Side-chain preferences of a minibinder against an N-acetylmuramoyl-L-alanine amidase

The site on this N-acetylmuramoyl-L-alanine amidase, from a bacterium of the FCB group, confronts a binder with two kinds of chemistry. Its helices present leucine, valine and aromatic side chains, while the adjoining loops present arginines, small polar residues and exposed backbone. A 75-residue minibinder has to cover the nonpolar surface while leaving the polar groups with partners for their charges and hydrogen bonds.

Target sequence: MQTCASWLKENRFELPGITDEELEELGGPPEGSVYTRIVKVTRLVLHHSATETGCARVFRCLHRACNGWADIGYHYVIGNGTLSGDGELEKGRPEWAVGAHARRNNDDSIGICLVGNMERHPPTEKQLLALGELMHRLMSDHGIGRGGIYLHGELKECSTHCPGRYFDHDTVDAALAER

Starting binder: SKEEEIKKMEKEVKKMAEDIKKNKKKLSKKERRKKIKAAIKKFKELVKLPGVKEDEPTDELDKLMKMLFAVILDP

Predicted complex (target, then binder):
Amino acid sequence: MQTCASWLKENRFELPGITDEELEELGGPPEGSVYTRIVKVTRLVLHHSATETGCARVFRCLHRACNGWADIGYHYVIGNGTLSGDGELEKGRPEWAVGAHARRNNDDSIGICLVGNMERHPPTEKQLLALGELMHRLMSDHGIGRGGIYLHGELKECSTHCPGRYFDHDTVDAALAER
Amino acid sequence: SKEEEIKKMEKEVKKMAEDIKKNKKKLSKKERRKKIKAAIKKFKELVKLPGVKEDEPTDELDKLMKMLFAVILDP
């Protein structure tokens, strides 16, 4: 498996002031004591990475190294075949941990990120299959109905285009119908 | 004010990321890496400014982060 440090060097740059060992550690999950616990999960929030390339390990590395965050901001990442498998489900923060993915909306939500820039194209078919399976499981586990599934940009006090014009509620409904 | 300083630095990081993206074909690999390093350094300064919450990014910060990451991860 290629390390975060090795991948970043091979692909464009070194992160200033961070050793290869530190960078490799930043690609893995932190100790559990760094999290605030969610009282109750009531919503799912859908994101795109707005990058065409990525995976959970690289996003965790960047979020920790560049943003100074305790962990990747999302709870789940669904790959697009670039740095992880197309439709591959990867774990971010534990489901019980408060995320860092939607300002003022993190305390009671699970953040799901699809790799890709969905301002330019829809998610892949395999990403939609994986998303549907994940959403059905989370809806069952947390008692969340369809009305509890949000696009990032429609959240109160949010003014982002995330998760992109080609990732709308018709897309969400299509993913859910795959079951 | 704190808010004015944050907005100024957000604008600076945005301009840096846009410049790198816009000039992708004109920059040598070495020049591009140098510019990316500078943008990351400025972004790290931005996220440490008073009034910026580390684990609760504003929409503008989230947008800048994704823009910068796209520049970093760009094929």
């Amino acid at each position: 498996m290629q390390t975060c440090a090795s991948w970043l060097k091979e692909n464009r740059f070194e992160l200033p002031g961070i050793t290869d060992e530190e960078l490799e550690e930043l690609g893995g999950p932190p100790e559990g004591s760094v999290y605030t616990r969610i009282v109750k999960v009531t919503r799912l929030v859908l994101h795109h990475s707005a990058t065409e390339t990525g995976c959970a390990r690289v996003f965790r590395c960047l979020h920790r190294a560049c943003n100074g965050w305790a962990d990747i901001g999302y709870h789940y990442v669904i790959g697009n075949g670039t740095l992880s498998g197309d439709g591959e489900l990867e774990k971010g923060r534990p489901e019980w941990a408060v995320g860092a993915h939607a300002r003022r909306n993190n305390d009671d939500s699970i953040g799901i990120c699809l790799v890709g820039n969905m301002e330019r194209h829809p998610p892949t078919e395999k990403q939609l299959l994986a998303l549907g399976e994940l959403m059905h499981r989370l809806m069952s586990d947390h008692g969340i109905g369809r009305g509890g599934i949000y696009l990032h940009g429609e959240l109160k006090e949010c003014s982002t285009h995330c998760p992109g014009r080609y990732f709308d509620h018709d897309t969400v409904d299509a993913a859910l119908a795959e079951r | 004010s704190k808010e004015e300083e944050i907005k100024k630095m957000e604008k600076e990081v945005k301009k840096m990321a846009e410049d790198i993206k816009k000039n992708k074909k004109k920059l040598s690999k070495k020049e591009r890496r140098k510019k990316i390093k500078a943008a990351i350094k400025k972004f790290k300064e931005l996220v440490k400014l008073p009034g910026v919450k580390e684990d609760e990014p504003t929409d503008e910060l989230d947008k800048l982060m994704k823009m910068l990451f796209a520049v970093i991860l760009d094929p």

All structures and binding outcomes here are computed predictions, and none comes from an experiment. Each trial mutates the template, meaning the best design so far, which at first is the starting binder. Mutated residues always belong to the binder, and the residues they contact belong to the target.

Trial 1. In Lys66Tyr + Phe69Glu + Asp74Trp, the original Lys66, on helix 3, hydrogen-bonds to the His48 backbone and lies against Ser49 and Ala50. Binder Phe69 covers Leu62 and His63, and Asp74, in the tail, grazes Arg12. Computed binding goes down sharply, and the template stays. No reliable pose emerges. A carboxylate facing target Leu62 is plausibly costly, but the three effects cannot be separated.

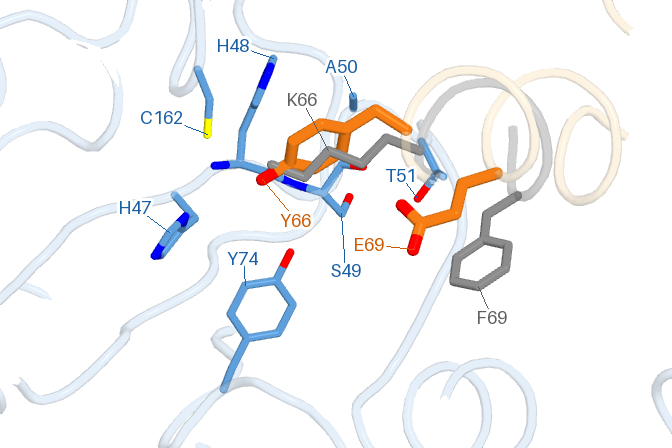
Lys66Tyr + Phe69Glu overlaid on the template's pose, with old side chains gray, new ones orange, and target residues, including His48, Ser49 and Ala50, blue. Dashes in these pictures mark polar contacts in a single prediction; the discussion ignores those that don't recur across predictions.

Trial 2. Lys44Pro + Glu54Gln + Asp74Pro alters a helix 2 lysine resting on Cys66, a loop glutamate with a backbone hydrogen bond to Trp69, and the aspartate near Arg12. The variant ranks far lower and is dropped. Its placement on the target is uncertain. Proline lacks the amide hydrogen that a helix needs, so it may disturb helix 2.

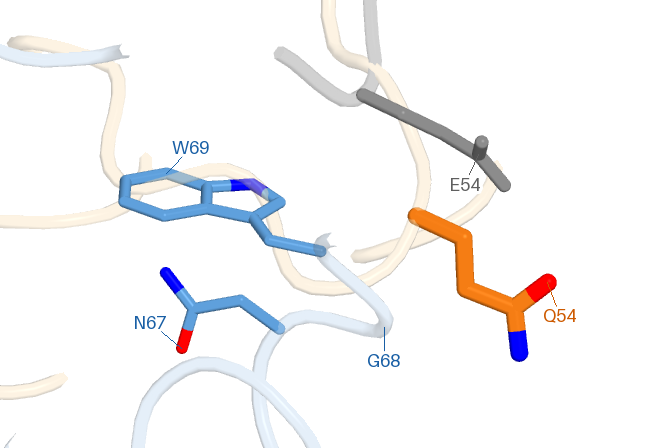
Glu54Gln overlaid on the template's pose, beside target Asn67, Gly68 and Trp69.

Trial 3. Lys44Phe + Lys66Tyr puts aromatic rings in place of the lysines that contact Cys66 and the stretch from His48 to Ala50. The result is expected to be a much weaker binder and is not kept. No dependable complex is predicted. Both variants with Tyr66 fare badly, suggesting that this target loop prefers a slender, flexible hydrogen-bond donor, though neither isolates the mutation.

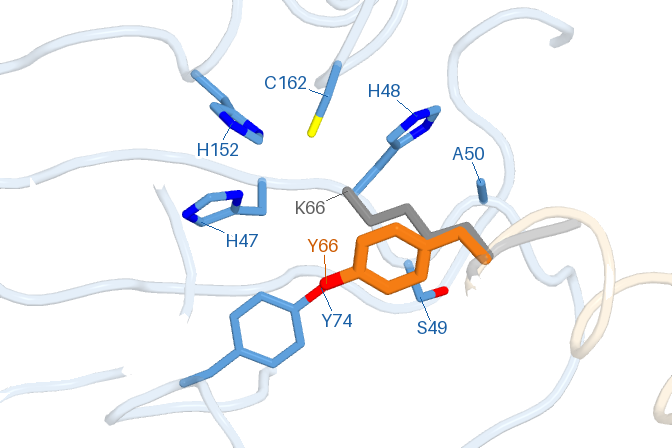
Lys66Tyr overlaid on the template's pose, near target His48, Ser49 and Ala50.

Trial 4. Thr58Ile + Ala70Ser + Ile72His changes a loop residue touching Arg103 and two helix 3 residues touching Thr51 and Phe13, respectively. Computed binding falls steeply, leaving the template unchanged. With no trustworthy pose, contacts cannot explain the loss, although a more polar helix 3 may be harder to bury.

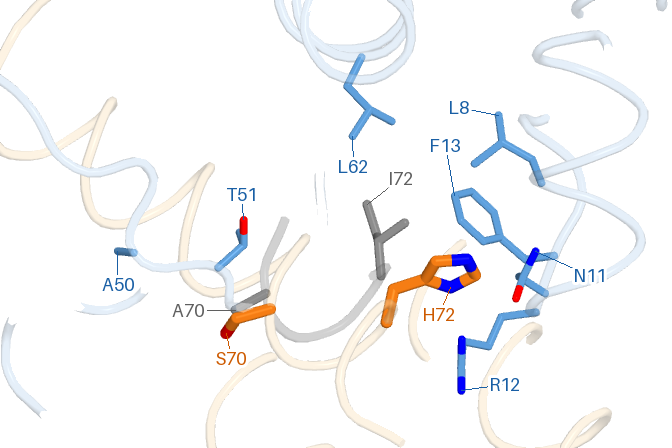
Ala70Ser + Ile72His overlaid on the template's pose, with target Phe13, Thr51 and Leu62.

Trial 5. Val47Thr + Leu73Trp replaces a helix 2 valine lying against Asn67 and a helix 3 leucine nested among Trp7, Thr51, Thr53, Phe59 and Leu62. This design ranks lower and is set aside. Thr47 keeps its contact and adds a hydrogen bond to the Cys66 backbone. Trp73 reaches Phe13 and Val58 but gives up Trp7, Thr51 and Phe59, so the indole probably fits the leucine's pocket poorly.

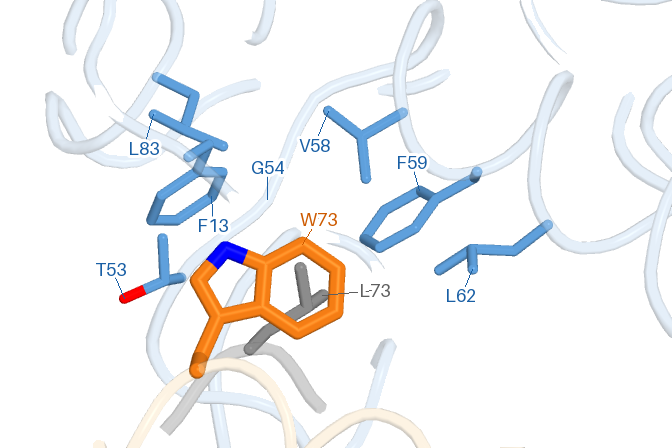
Leu73Trp among target Phe13, Thr53, Val58, Phe59 and Leu62.

Trial 6. Phe43Glu + Asp55Asn acts on a helix 2 ring that covers Cys66 and Asn67 and a loop aspartate that meets Trp69. A far weaker binder is expected, so the template is retained. Glu43 only brushes the ring's former partners, Asn55 shifts to Ala100, and binder Val47 loses Asn67. The likely cause is a loosening of helix 2 once a charged group, which favors water, replaces the ring.

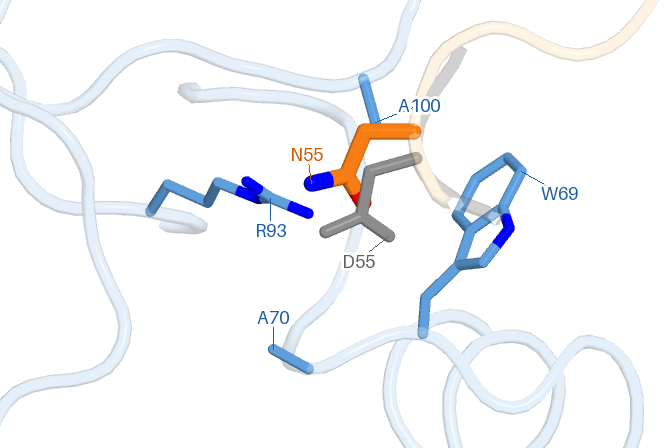
Asp55Asn with target Trp69, Ala70, Arg93 and Ala100.

Trial 7. Ile36Leu + Phe69Leu substitutes leucine for the helix 2 isoleucine on Phe13 and for the ring on Leu62 and His63. Computed binding goes down, and neither mutation is kept. Leu36 still meets Phe13, whereas Leu69 holds only Leu62. Elsewhere in the binder, Ile40 gains Cys66 and Lys37 loses Pro16. Leucine may be too small to span both of the ring's partners.

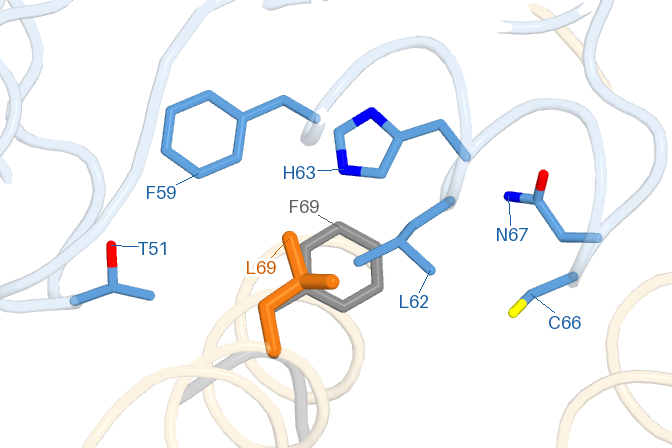
Phe69Leu facing target Phe59, Leu62 and His63.

Trial 8. Ile40Leu + Asp55Ile changes a helix 2 contact with Pro16 and the loop contact with Trp69. The variant ranks about level with the template, which stays. Leu40 moves to Cys66, and Ile55 makes a backbone hydrogen bond to Asn106. Binder Arg33 and Ile36 pick up Pro16 and Ile72 picks up Leu15, while Glu56 leaves Arg103. The gains and losses appear to cancel.

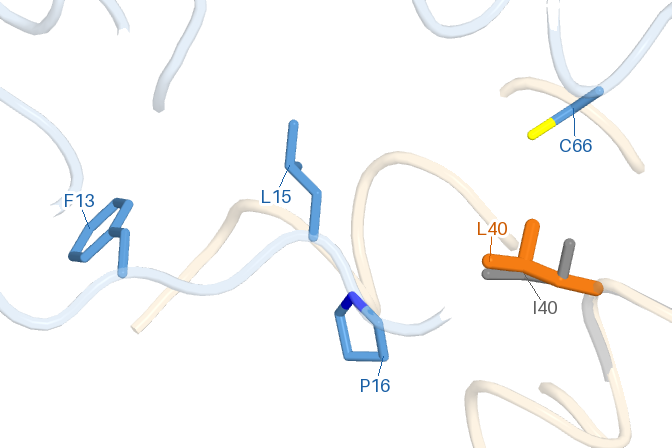
Ile40Leu with target Phe13, Leu15, Pro16 and Cys66.

Trial 9. Ile40Ser + Leu73Phe exchanges the isoleucine on Pro16 and the leucine in the pocket lined by Trp7 and Phe59. Computed binding drops a long way, and the pair is discarded. Ser40 has no lasting contact, and Phe73 touches only Phe13 and Leu62. Binder Met65 also loses Trp69, and Phe69 loses His63. The rigid ring may unseat helix 3, with serine removing nonpolar support from helix 2.

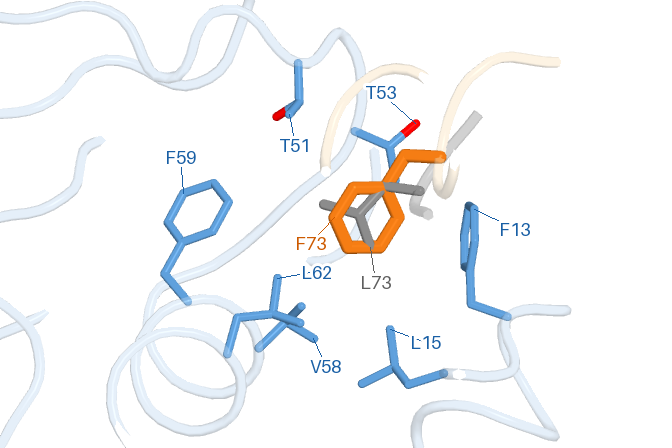
Leu73Phe among target Phe13, Thr51, Phe59 and Leu62.

Trial 10. Phe43Leu + Phe69Leu replaces two rings, one on Cys66 and Asn67 and the other on Leu62 and His63. The design ranks lower, so the template carries on. Leu43 makes only glancing contact with Cys66, and Leu69 again misses His63, although binder Ile40 gains Cys66. Together with trial 7, this suggests that broad aromatic faces cover this target helix better than leucines do.

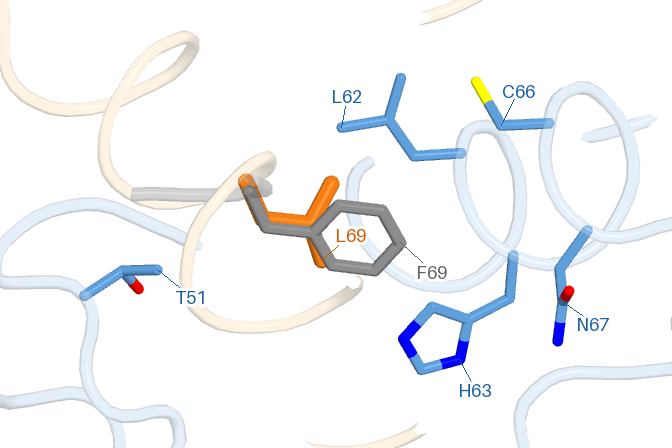
Phe69Leu beside target Leu62, His63, Cys66 and Asn67.

Trial 11. Glu54Ala + Phe69Tyr + Leu73Asn alters the loop residue bonded to Trp69, the ring on Leu62 and His63, and the pocket leucine. The variant is expected to be a weaker binder and is not adopted. Tyr69 keeps both partners and hydrogen-bonds to Asn67, while Asn73 bonds to Thr53 and touches Phe13 and Thr51. Ala54 makes no stable contact, and binder Met65 loses His63. Like tryptophan and phenylalanine, asparagine at position 73 misses Trp7 and Phe59, and the new hydrogen bonds apparently do not repay the losses.

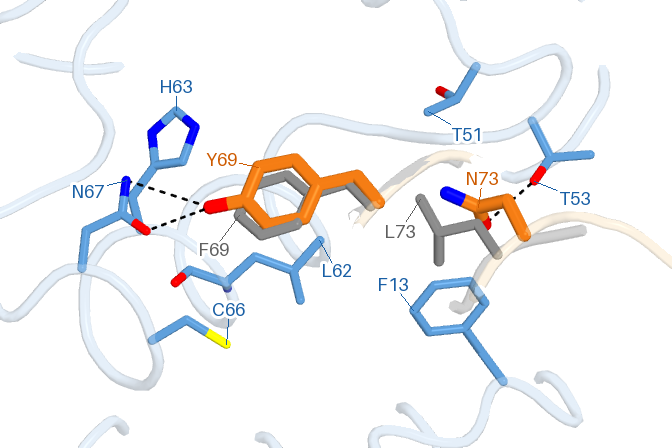
Phe69Tyr + Leu73Asn with target Thr53, Leu62, His63 and Asn67.

Trial 12. Lys44Arg + Glu56Gln + Phe69Val changes the lysine on Cys66, a loop glutamate that touches Arg103 and bonds to the Arg104 backbone, and the ring on Leu62 and His63. It ranks far below the template, which remains in place. No pose is reliable enough to interpret. Valine is small and a poor helix former, and glutamine removes a negative charge beside two target arginines, so either could contribute.

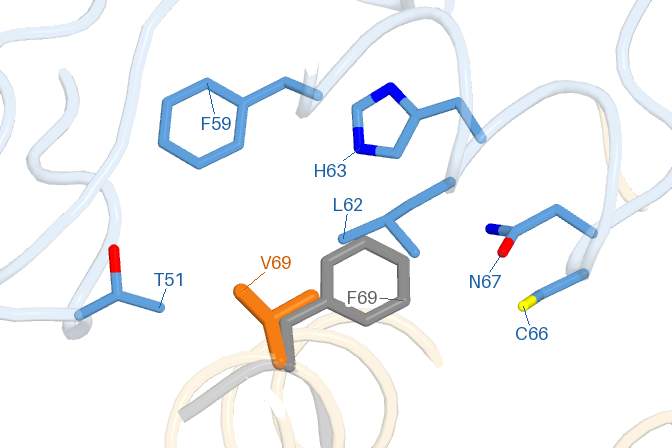
Phe69Val overlaid on the template's pose, facing target Leu62 and His63.

Trial 13. Lys21Glu + Asp55Thr + Glu56Asp involves a helix 1 lysine with no persistent target contact, the aspartate on Trp69, and the glutamate beside Arg103 and Arg104. Computed binding goes up, and this variant becomes the template. Glu21 likewise has no partner, and Thr55 forms a backbone hydrogen bond to Asn106. Asp56 keeps the bond to the Arg104 backbone and adds a salt bridge to its side chain, while binder Arg33 and Ile36 gain Pro16. Trial 8 made similar Asn106 and Pro16 contacts without a net gain, which points to the salt bridge, although no variant isolates it.

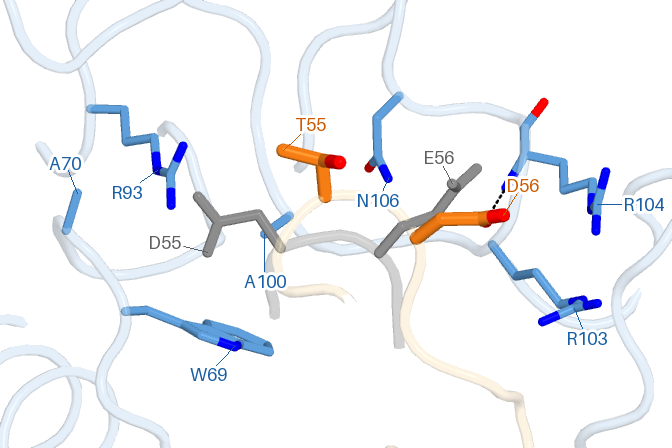
Asp55Thr + Glu56Asp with target Trp69, Arg103, Arg104 and Asn106.

Trial 14. Thr55Gly + Asp59Trp replaces the threonine bonded to Asn106 and an aspartate at the start of helix 3, which touches Cys158 and Ser159 and bonds to the Ser159 backbone. The design ranks higher, and both mutations pass into the template. Trp59 lies across Cys158, Ser159 and Thr160 and hydrogen-bonds to the Glu157 backbone. Gly55 only skims the target. Binder Asp56 gains Arg103 and Ala70 gains Thr51, while Arg33 loses Pro16 and a salt bridge to Glu14. The indole plausibly suits this target loop by pairing a wide face with a hydrogen-bond donor, but glycine may also help by letting the binder's loop relax.

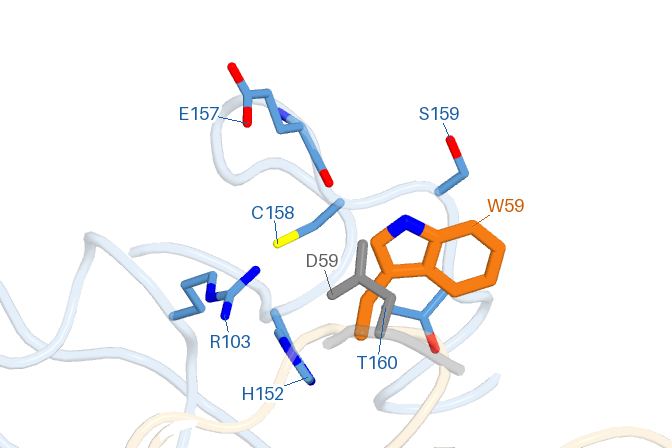
Asp59Trp beside target Glu157, Cys158, Ser159 and Thr160.

Trial 15. Glu54Val + Thr58Tyr changes two loop residues, a glutamate now only lightly touching Gly68, Trp69 and Ala70, and the threonine on Arg103. Computed binding goes down, and the template is kept. Val54 has no sustained contact. Tyr58 meets Trp69, Ala100 and His101 and bonds to the His101 backbone, and binder Asp62 gains a hydrogen bond to Thr160. However, binder Pro57 loses Trp69, Trp59 loses Cys158 and Met65 loses Asn67, suggesting that the tyrosine makes room at its neighbors' expense.

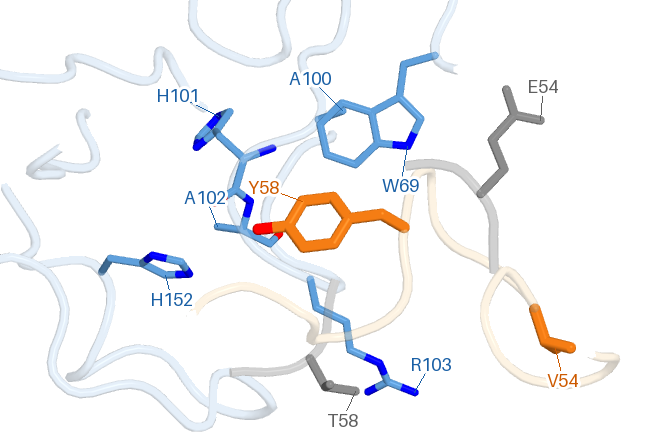
Glu54Val + Thr58Tyr, with the template overlaid on the variant's pose, near target Trp69, Ala100, His101 and Arg103.

The best design is that of trial 14, which differs from the start by Lys21Glu + Asp55Gly + Glu56Asp + Asp59Trp. It is expected to be a much stronger binder than the starting design, and its interface is predicted with confidence.

Final binder: SKEEEIKKMEKEVKKMAEDIEKNKKKLSKKERRKKIKAAIKKFKELVKLPGVKEGDPTWELDKLMKMLFAVILDP

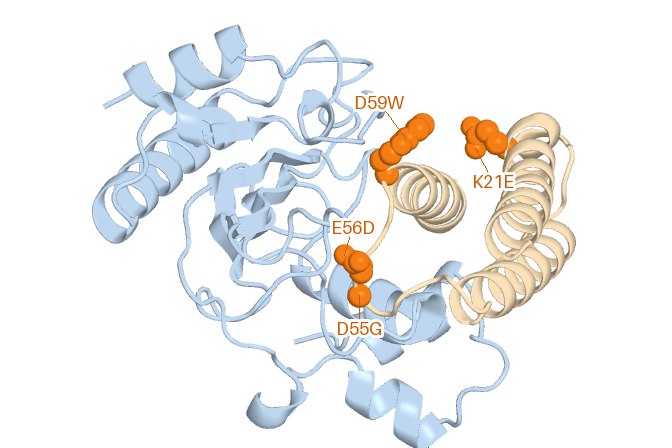
The final complex, with the target pale blue, the binder pale orange, and the side chains that differ from the start as orange spheres.

The predictions favor a closely fitted nonpolar face against the target's helices. Binder position 73 prefers leucine, which reaches target Trp7, Val58, Phe59 and Leu62. Phenylalanine suits position 69, over Leu62 and His63, and position 43, over Cys66 and Asn67. Binder Lys44, Val47, Met65 and Ala70 fill out this face.

Against the target's loops, the predictions favor complementary charge and hydrogen bonds to backbone. Binder position 56 suits a short acidic side chain, which in the final model forms its salt bridge with Arg103 and also bonds to Asn106. Binder Pro57 and Thr58 contact the same target loop, and position 55 can do without a side chain. Binder Trp59 bonds to the backbone of Glu157, Lys66 to that of His48, and Asp74 to those of Glu52 and Thr53.

The predictions disfavor aromatic or polar replacements at binder position 73, smaller or charged residues at 43 and 69, tyrosine at 58 or 66, and proline within helix 2. Added hydrogen bonds do not appear to compensate for disturbed packing. Because every trial combines mutations, each of these preferences is an inference from the pattern across variants.